Minibinder variants against a Paenibacillus N-acetylglutamate synthase

A valine on one of the target's helices marks this site, sharing a hydrophobic patch with a leucine and an alanine amid charged side chains. The target is a GNAT-family N-acetylglutamate synthase from Paenibacillus, and the binder is a helical miniprotein of 93 residues.

Target sequence: MNEQAAIRLIRHDELDQLLELYRQLNTEDPVIPPSEELDRQWSDMFHDPGMKFVVAEDQGKLAAVCVLVIVRNLTRGGRPFGLIENVVTSENHRKKGYGSLILQKALDLARVADCYKVMLLTSSKEDATLRFYEKNGFEKDVKTGFISYLWE

Starting binder: SELDELIKKLLQYLKEEKIREAYLTVQEIFSRYSDKEEVIRKILKAGVEVKKEMEKEGFSEEKVEKFMEILILRLVLFSEEDIVERLYKEVLQ

Backbone model:
Amino acid sequence: MNEQAAIRLIRHDELDQLLELYRQLNTEDPVIPPSEELDRQWSDMFHDPGMKFVVAEDQGKLAAVCVLVIVRNLTRGGRPFGLIENVVTSENHRKKGYGSLILQKALDLARVADCYKVMLLTSSKEDATLRFYEKNGFEKDVKTGFISYLWE
Amino acid sequence: SELDELIKKLLQYLKEEKIREAYLTVQEIFSRYSDKEEVIRKILKAGVEVKKEMEKEGFSEEKVEKFMEILILRLVLFSEEDIVERLYKEVLQ
């Protein structure tokens, strides 16, 4: 049921909706108040060819997002690689396949950028989440992930 | 012009499905020419002409459509999707 659904890159004027989705991802995050600094940071990120915000729009509202970061690289013949972060589907739009559709567009963008791989990490141990990524072409347990938190 | 020659090279690489060479060529174009809308417009105009040539040469509809889809997606990679879509519509009219 996707009569009004669109899978596309985010628009510059959609920052407020993006931040609303991100609050669902990390409910404990501080609220970012409007400011000229935020607008400048957003414009810098929006215009960065190495940062692509892939969204699902449902009836005029952003229903899901992921970020593809394209990392320059000097191994593998100089081919870049992709990192996917901040995958969020709105609670009100789950089970409509938007997560898979935004990942597929992100992978398409990575392919035309000549990326030799795309990676992501998830903190979820739920089988449904792991199967979701596997169905979308990601293999688990290929590498060991390490995290160092730099809070403060 | 040097831009026209780079665009011809890009489109030939896309026609030949040479992914790495096409990507490097697009990257070179956008690194050398700062007026992104003018560059995108020129690439799309030339791409539509190559599409027409492919149709005359007997390429399948599927290959012709894929050529344009990949070209558009690459321009989106270096720009904004709404800008590329708007300019593409302008070129088709």

Every structure and outcome here comes from computation, and none has been measured. At the start, binder helix 4 lays L73, R74 and L77 against target V112 and its surroundings. Binder helix 2 meets target D114, while the acidic run E80, E81 and D82 reaches toward target F46, K105 and R11. Each variant is compared with the parent sequence, meaning the best design so far, and all replacements are in the binder.

Variant 1. R74E, in helix 4, is predicted to bind far more tightly. Both side chains rest on target V112, but with glutamate present, binder I19 and I70 also reach that valine. The new charge finds no salt bridge, so the gain may come from shedding a long, positive side chain and letting its neighbours settle. R74E joins the parent sequence.

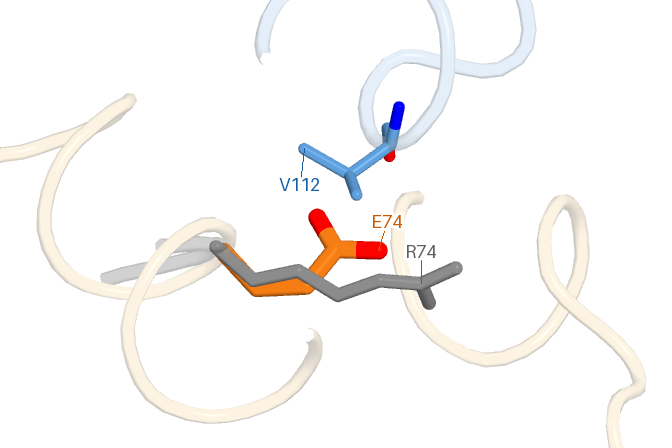
R74E beside target V112, with the old side chain in gray, the new one in orange and target residues in blue. Throughout, dashed lines are the polar contacts of just the one model drawn; only those that persist from model to model count as bonds in the text.

Variant 2. With E81Q, in helix 5, predicted affinity decreases. The glutamate lies against target R8, hydrogen-bonds to the backbone of L9 and pairs with K105, whereas the glutamine moves to target L9, F46 and the backbone of I10. Other contacts shift too: binder E69 takes up K105, L73 leaves target V112, and R20 loses its hydrogen bond to target G77. The charge at 81 seems to help hold the pose.

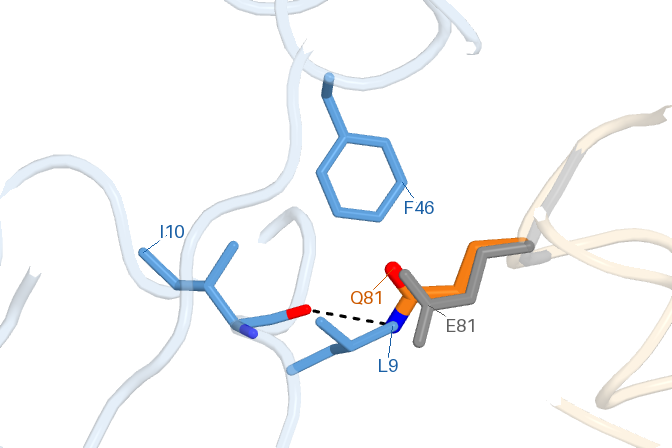
E81Q with target L9, I10 and F46, the old binder laid onto the new pose.

Variant 3. L73N, in helix 4, is predicted to be deleterious. Asparagine keeps the leucine's contact with target V112 and also touches L109. Both partners are hydrophobic, so the likely cost is covering a polar amide that they cannot hydrogen-bond with.

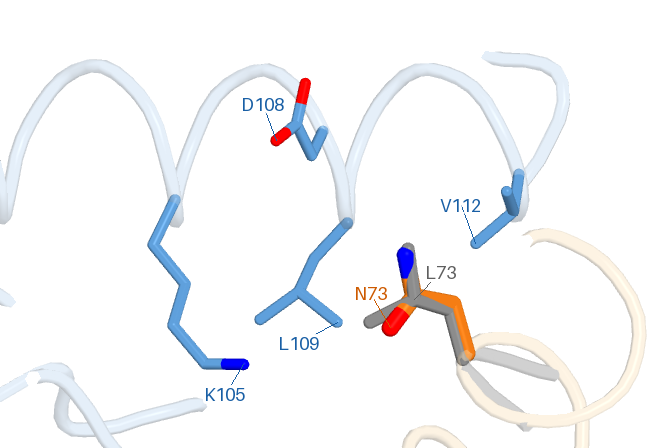
L73N among target K105, D108, L109 and V112.

Variant 4. The modelled interface deteriorates with L77V, also in helix 4. Leucine packs against target L109, V112 and A113 while its backbone hydrogen-bonds to K52. Valine preserves only the backbone bond, and binder I70 also comes away from V112. Valine is hydrophobic but apparently too short to reach the patch.

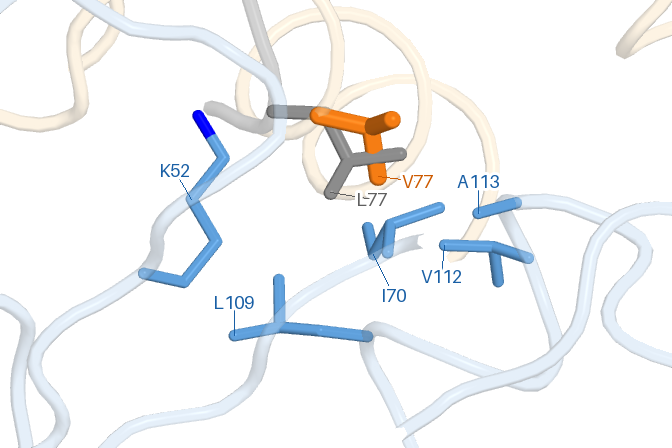
L77V facing target K52, I70, L109, V112 and A113.

Variant 5. E74S is predicted to be neutral, and the parent sequence keeps E74. Serine only grazes target V112, where glutamate packs, and binder I70 loses touch with the same valine. This suggests that the earlier gain owes more to removing arginine than to adding a negative charge.

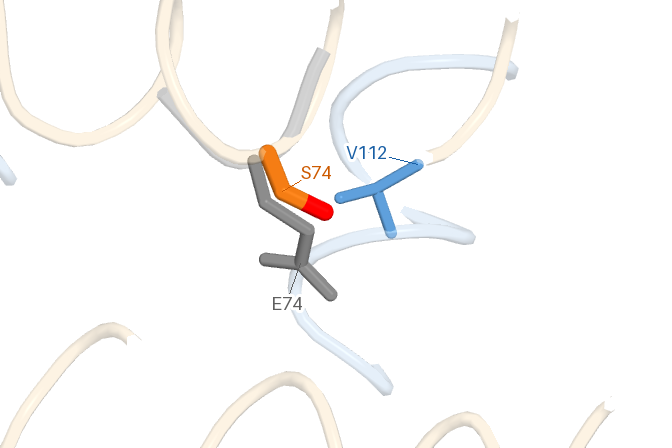
E74S next to target V112.

Variant 6. R20E, in helix 2, is predicted to bind more weakly. Arginine lies against target D114 and donates a hydrogen bond to the backbone of G77. Glutamate still touches D114, but it gives up that bond and brings like charges together, both plausible costs.

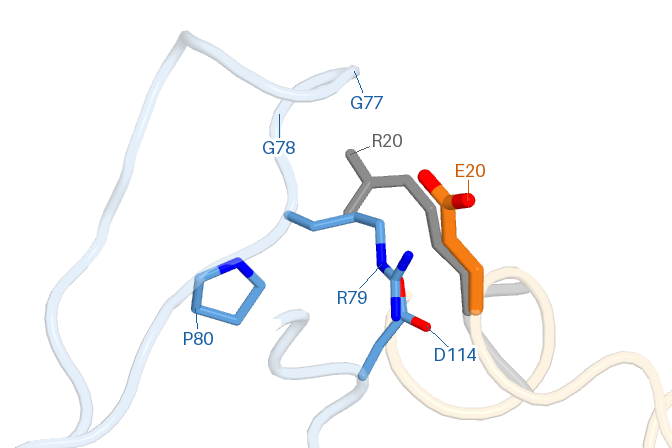
R20E near target G77, G78, R79, P80 and D114.

Variant 7. Predicted affinity increases with E69P, in helix 4. Neither residue makes a steady contact with the target. Elsewhere, binder I19 gains contact with target D114 and L73 with D108, while binder I70 leaves V112. Proline restricts the backbone and may adjust how the helix sits, though the contacts do not establish a cause. The parent sequence is now R74E+E69P.

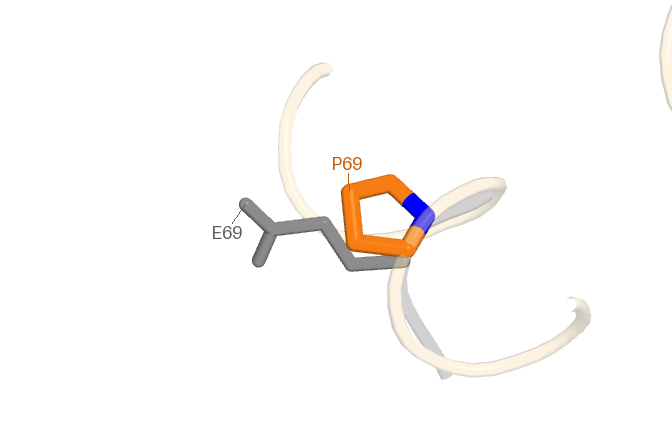
E69P, with no target residue close enough to be drawn.

Variant 8. L77G is predicted to be strongly deleterious. The variant cannot be placed on the target with confidence, so no new contacts can be described. Glycine removes the side chain that covers target L109, V112 and A113, and it tends to loosen helices. The size of the loss fits the trend begun by valine.

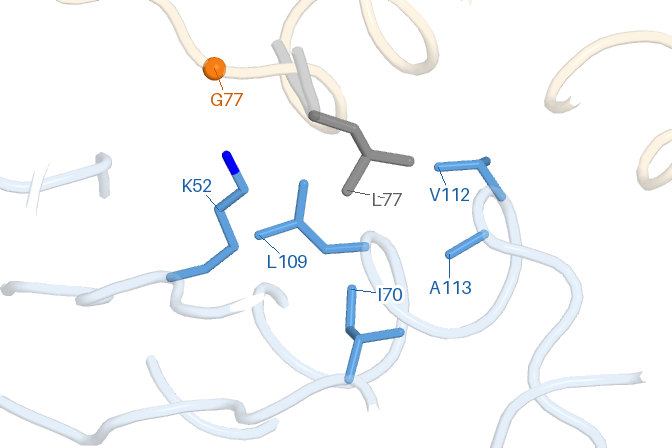
L77G laid onto the earlier design's pose, with target K52, I70, L109, V112 and A113.

Variant 9. With E81M, the modelled interface deteriorates sharply. Methionine packs against target R8 and L9 but forms neither the hydrogen bond to the L9 backbone nor the salt bridge with K105. Nonpolar contact appears to be a poor substitute for the carboxylate here.

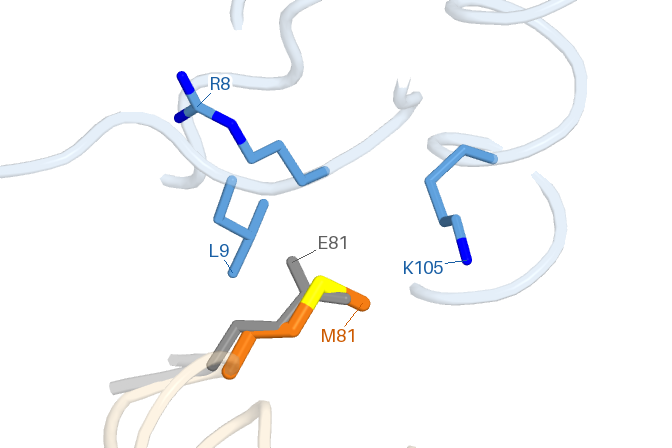
E81M beside target R8, L9 and K105.

Variant 10. S79D, in the loop after helix 4, is predicted to bind more weakly. Neither serine nor aspartate steadily touches the target. Binder R20 gains a salt bridge with target D114 as I19 loses contact with it, which does not explain the result. Another acid just before E80, E81 and D82 might disturb the loop.

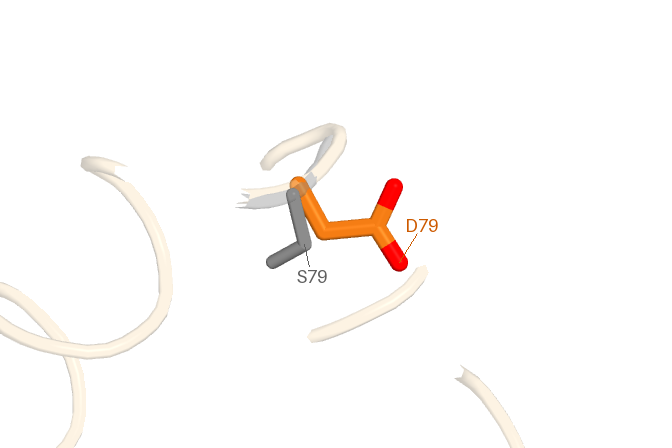
S79D, with no target residue near enough to show.

Variant 11. Predicted affinity decreases greatly with R20Y. In this parent sequence, arginine lies against target G78 and D114, and tyrosine retains only D114. Taken with R20E, this suggests that the acidic residue and the nearby loop backbone suit a flexible, positive side chain.

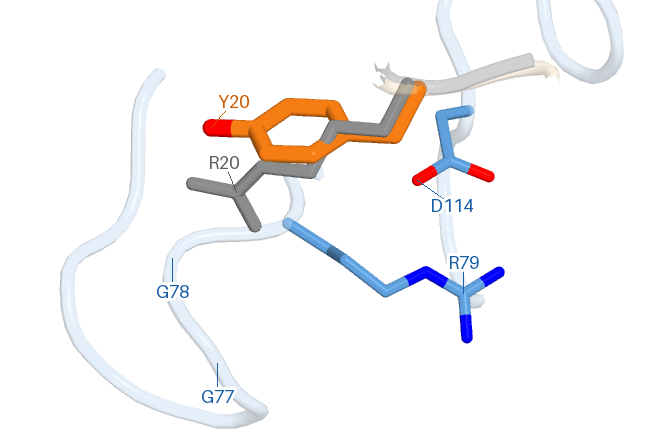
R20Y near target G77, G78, R79 and D114.

Variant 12. E81K is predicted to bind far more weakly, and no reliable pose emerges. The glutamate it replaces pairs with target K105 and lies against R8. In the same pose, lysine would put a positive charge between these basic residues and could not accept a hydrogen bond from the L9 backbone.

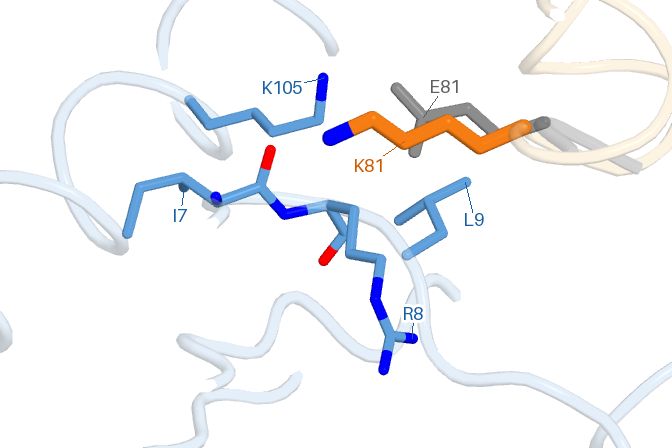
E81K placed on the earlier design's pose, with target I7, R8, L9 and K105.

Variant 13. V76E, in helix 4, is predicted to be highly deleterious. Valine packs against target L9, whereas glutamate forms a salt bridge with K105 and a hydrogen bond from its own backbone to K52. Meanwhile binder E81 loses its bond to the L9 backbone and touches target R11, F78 leaves target P49, and I19 leaves D114. The new ion pair seems to come at the expense of the surrounding fit.

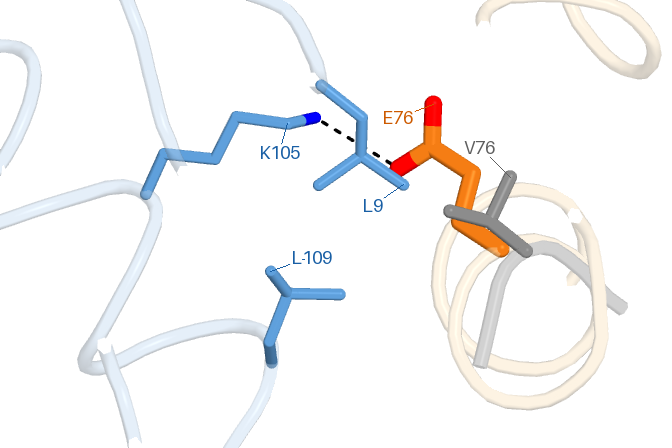
V76E among target L9, K105 and L109.

Variant 14. E81Q, now on the parent sequence containing P69, is again predicted to be deleterious. This time glutamine stays against target R8 and keeps the hydrogen bond to the L9 backbone, but the K105 salt bridge is gone. At target D114, binder R20 gains a salt bridge and I19 loses contact. With the local geometry largely preserved, the missing charge is the likeliest cause.

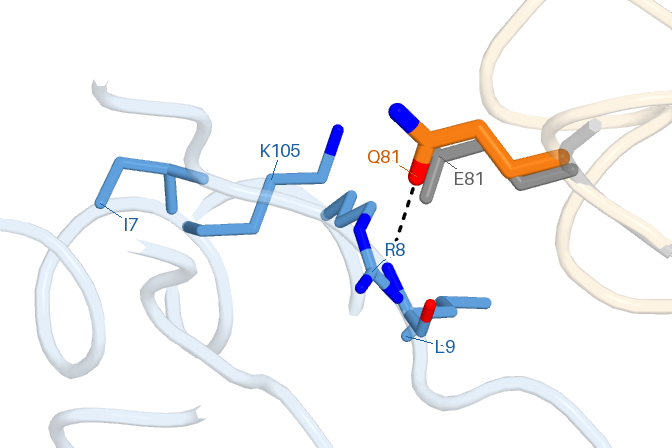
E81Q beside target I7, R8, L9 and K105.

Variant 15. The modelled interface deteriorates with L77F. Phenylalanine keeps the backbone bond to target K52 and packs against K52, L109 and A113, but misses V112. Binder F78 leaves target P49, and at D114 the I19 contact again gives way to an R20 salt bridge. Since smaller residues also fare worse, the patch seems to select for leucine's shape as well as its hydrophobicity.

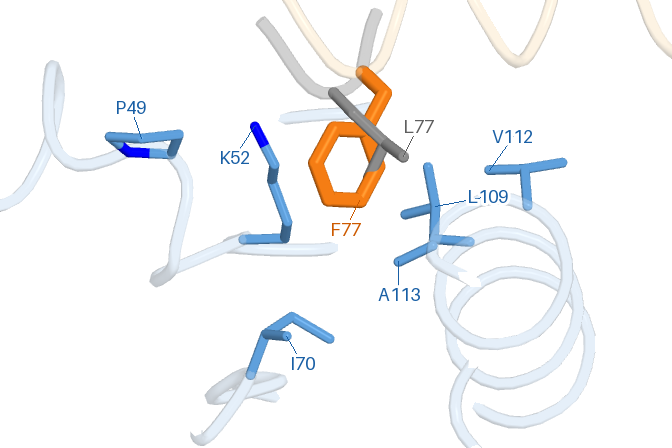
L77F facing target P49, K52, I70, L109, V112 and A113.

Variant 16. V76L is predicted to be beneficial. Valine's packing against target L9 gives way to a hydrogen bond from the leucine backbone to K52. V76E makes that bond too, so the bond alone cannot account for the gain. Leucine adds no charge, leaves the other contacts in place and favors a helix more than valine does, which may help. The parent sequence becomes R74E+E69P+V76L.

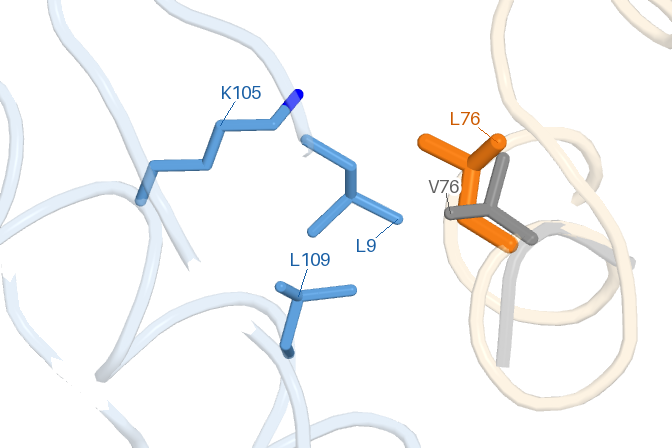
V76L among target L9, K105 and L109.

Variant 17. E80R, in the loop before helix 5, is predicted to bind more weakly. Both side chains rest on target F46, so the contacts offer no explanation. A positive charge may be less welcome near a part of the target that carries several basic residues.

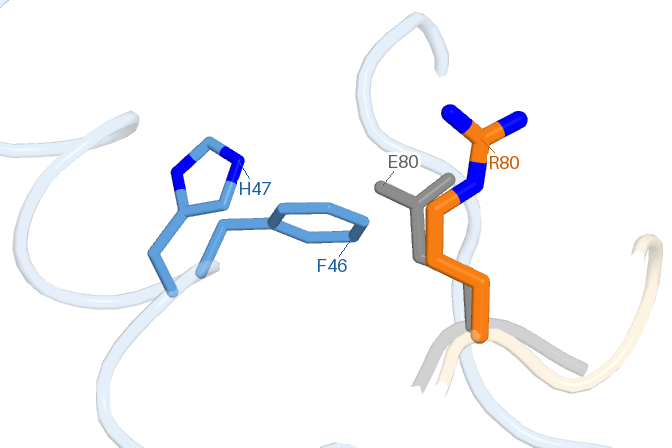
E80R next to target F46 and H47.

Variant 18. With E74A, predicted affinity decreases. Alanine scarcely reaches target V112, and binder E81 loses its salt bridge with K105. Serine has similarly little contact yet is neutral in an earlier parent sequence, so lost packing is an incomplete explanation. Polarity at 74, or the changed background, may matter.

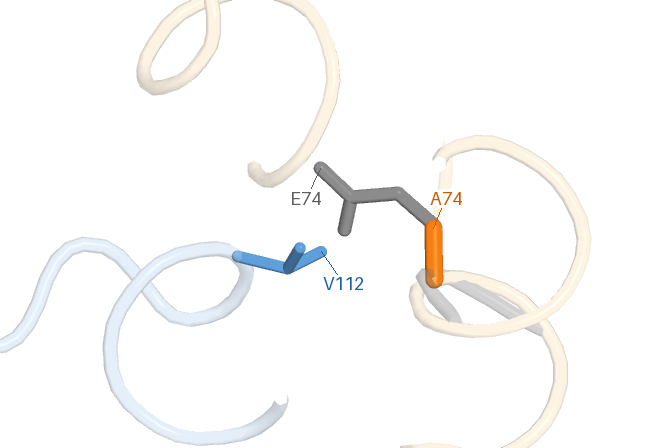
E74A next to target V112.

The best design is R74E+E69P+V76L. It has a confidently modelled interface and is predicted to bind far more tightly than the starting binder.

Final binder: SELDELIKKLLQYLKEEKIREAYLTVQEIFSRYSDKEEVIRKILKAGVEVKKEMEKEGFSEEKVEKFMPILILELLLFSEEDIVERLYKEVLQ

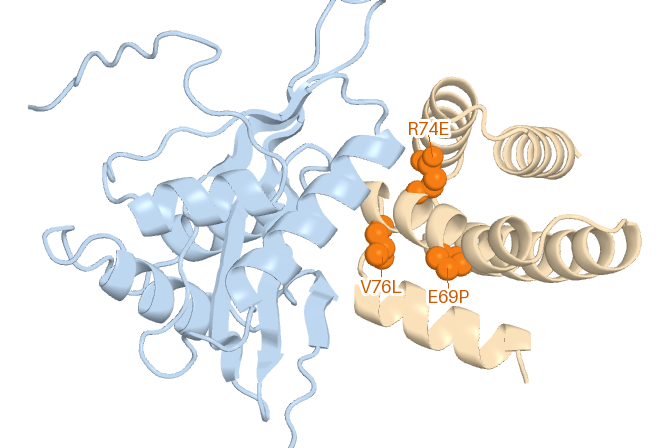
The final complex, with the target in pale blue, the binder in pale orange and the side chains that differ from the start as orange spheres.

The predictions favor a binder that covers target L109, V112 and A113 with aliphatic side chains. Leucine at binder position 77 is preferred over smaller or aromatic residues, and leucine at 73 over asparagine. Binder I19, Y23 and E74 complete this cover. Position 74 does much better with glutamate than arginine and tolerates serine, while alanine falls short. Leucine is favored at 76, where the backbone joins that of 77 in bonding to target K52, and proline at 69 helps without touching the target.

On either side of the patch, the predictions favor matched charges. Binder position 81 calls for glutamate, which engages both target K105 and the L9 backbone, and position 20 for arginine, facing target D114 and the G77 backbone. Binder F78 on target P49, E80 on F46 and D82 paired with R11 extend the interface, though only E80 among these is tested. The changes to avoid are neutral or positive residues at 81, glutamate or tyrosine at 20, arginine at 80, and extra acids at 76 or 79, even where one offers a new salt bridge.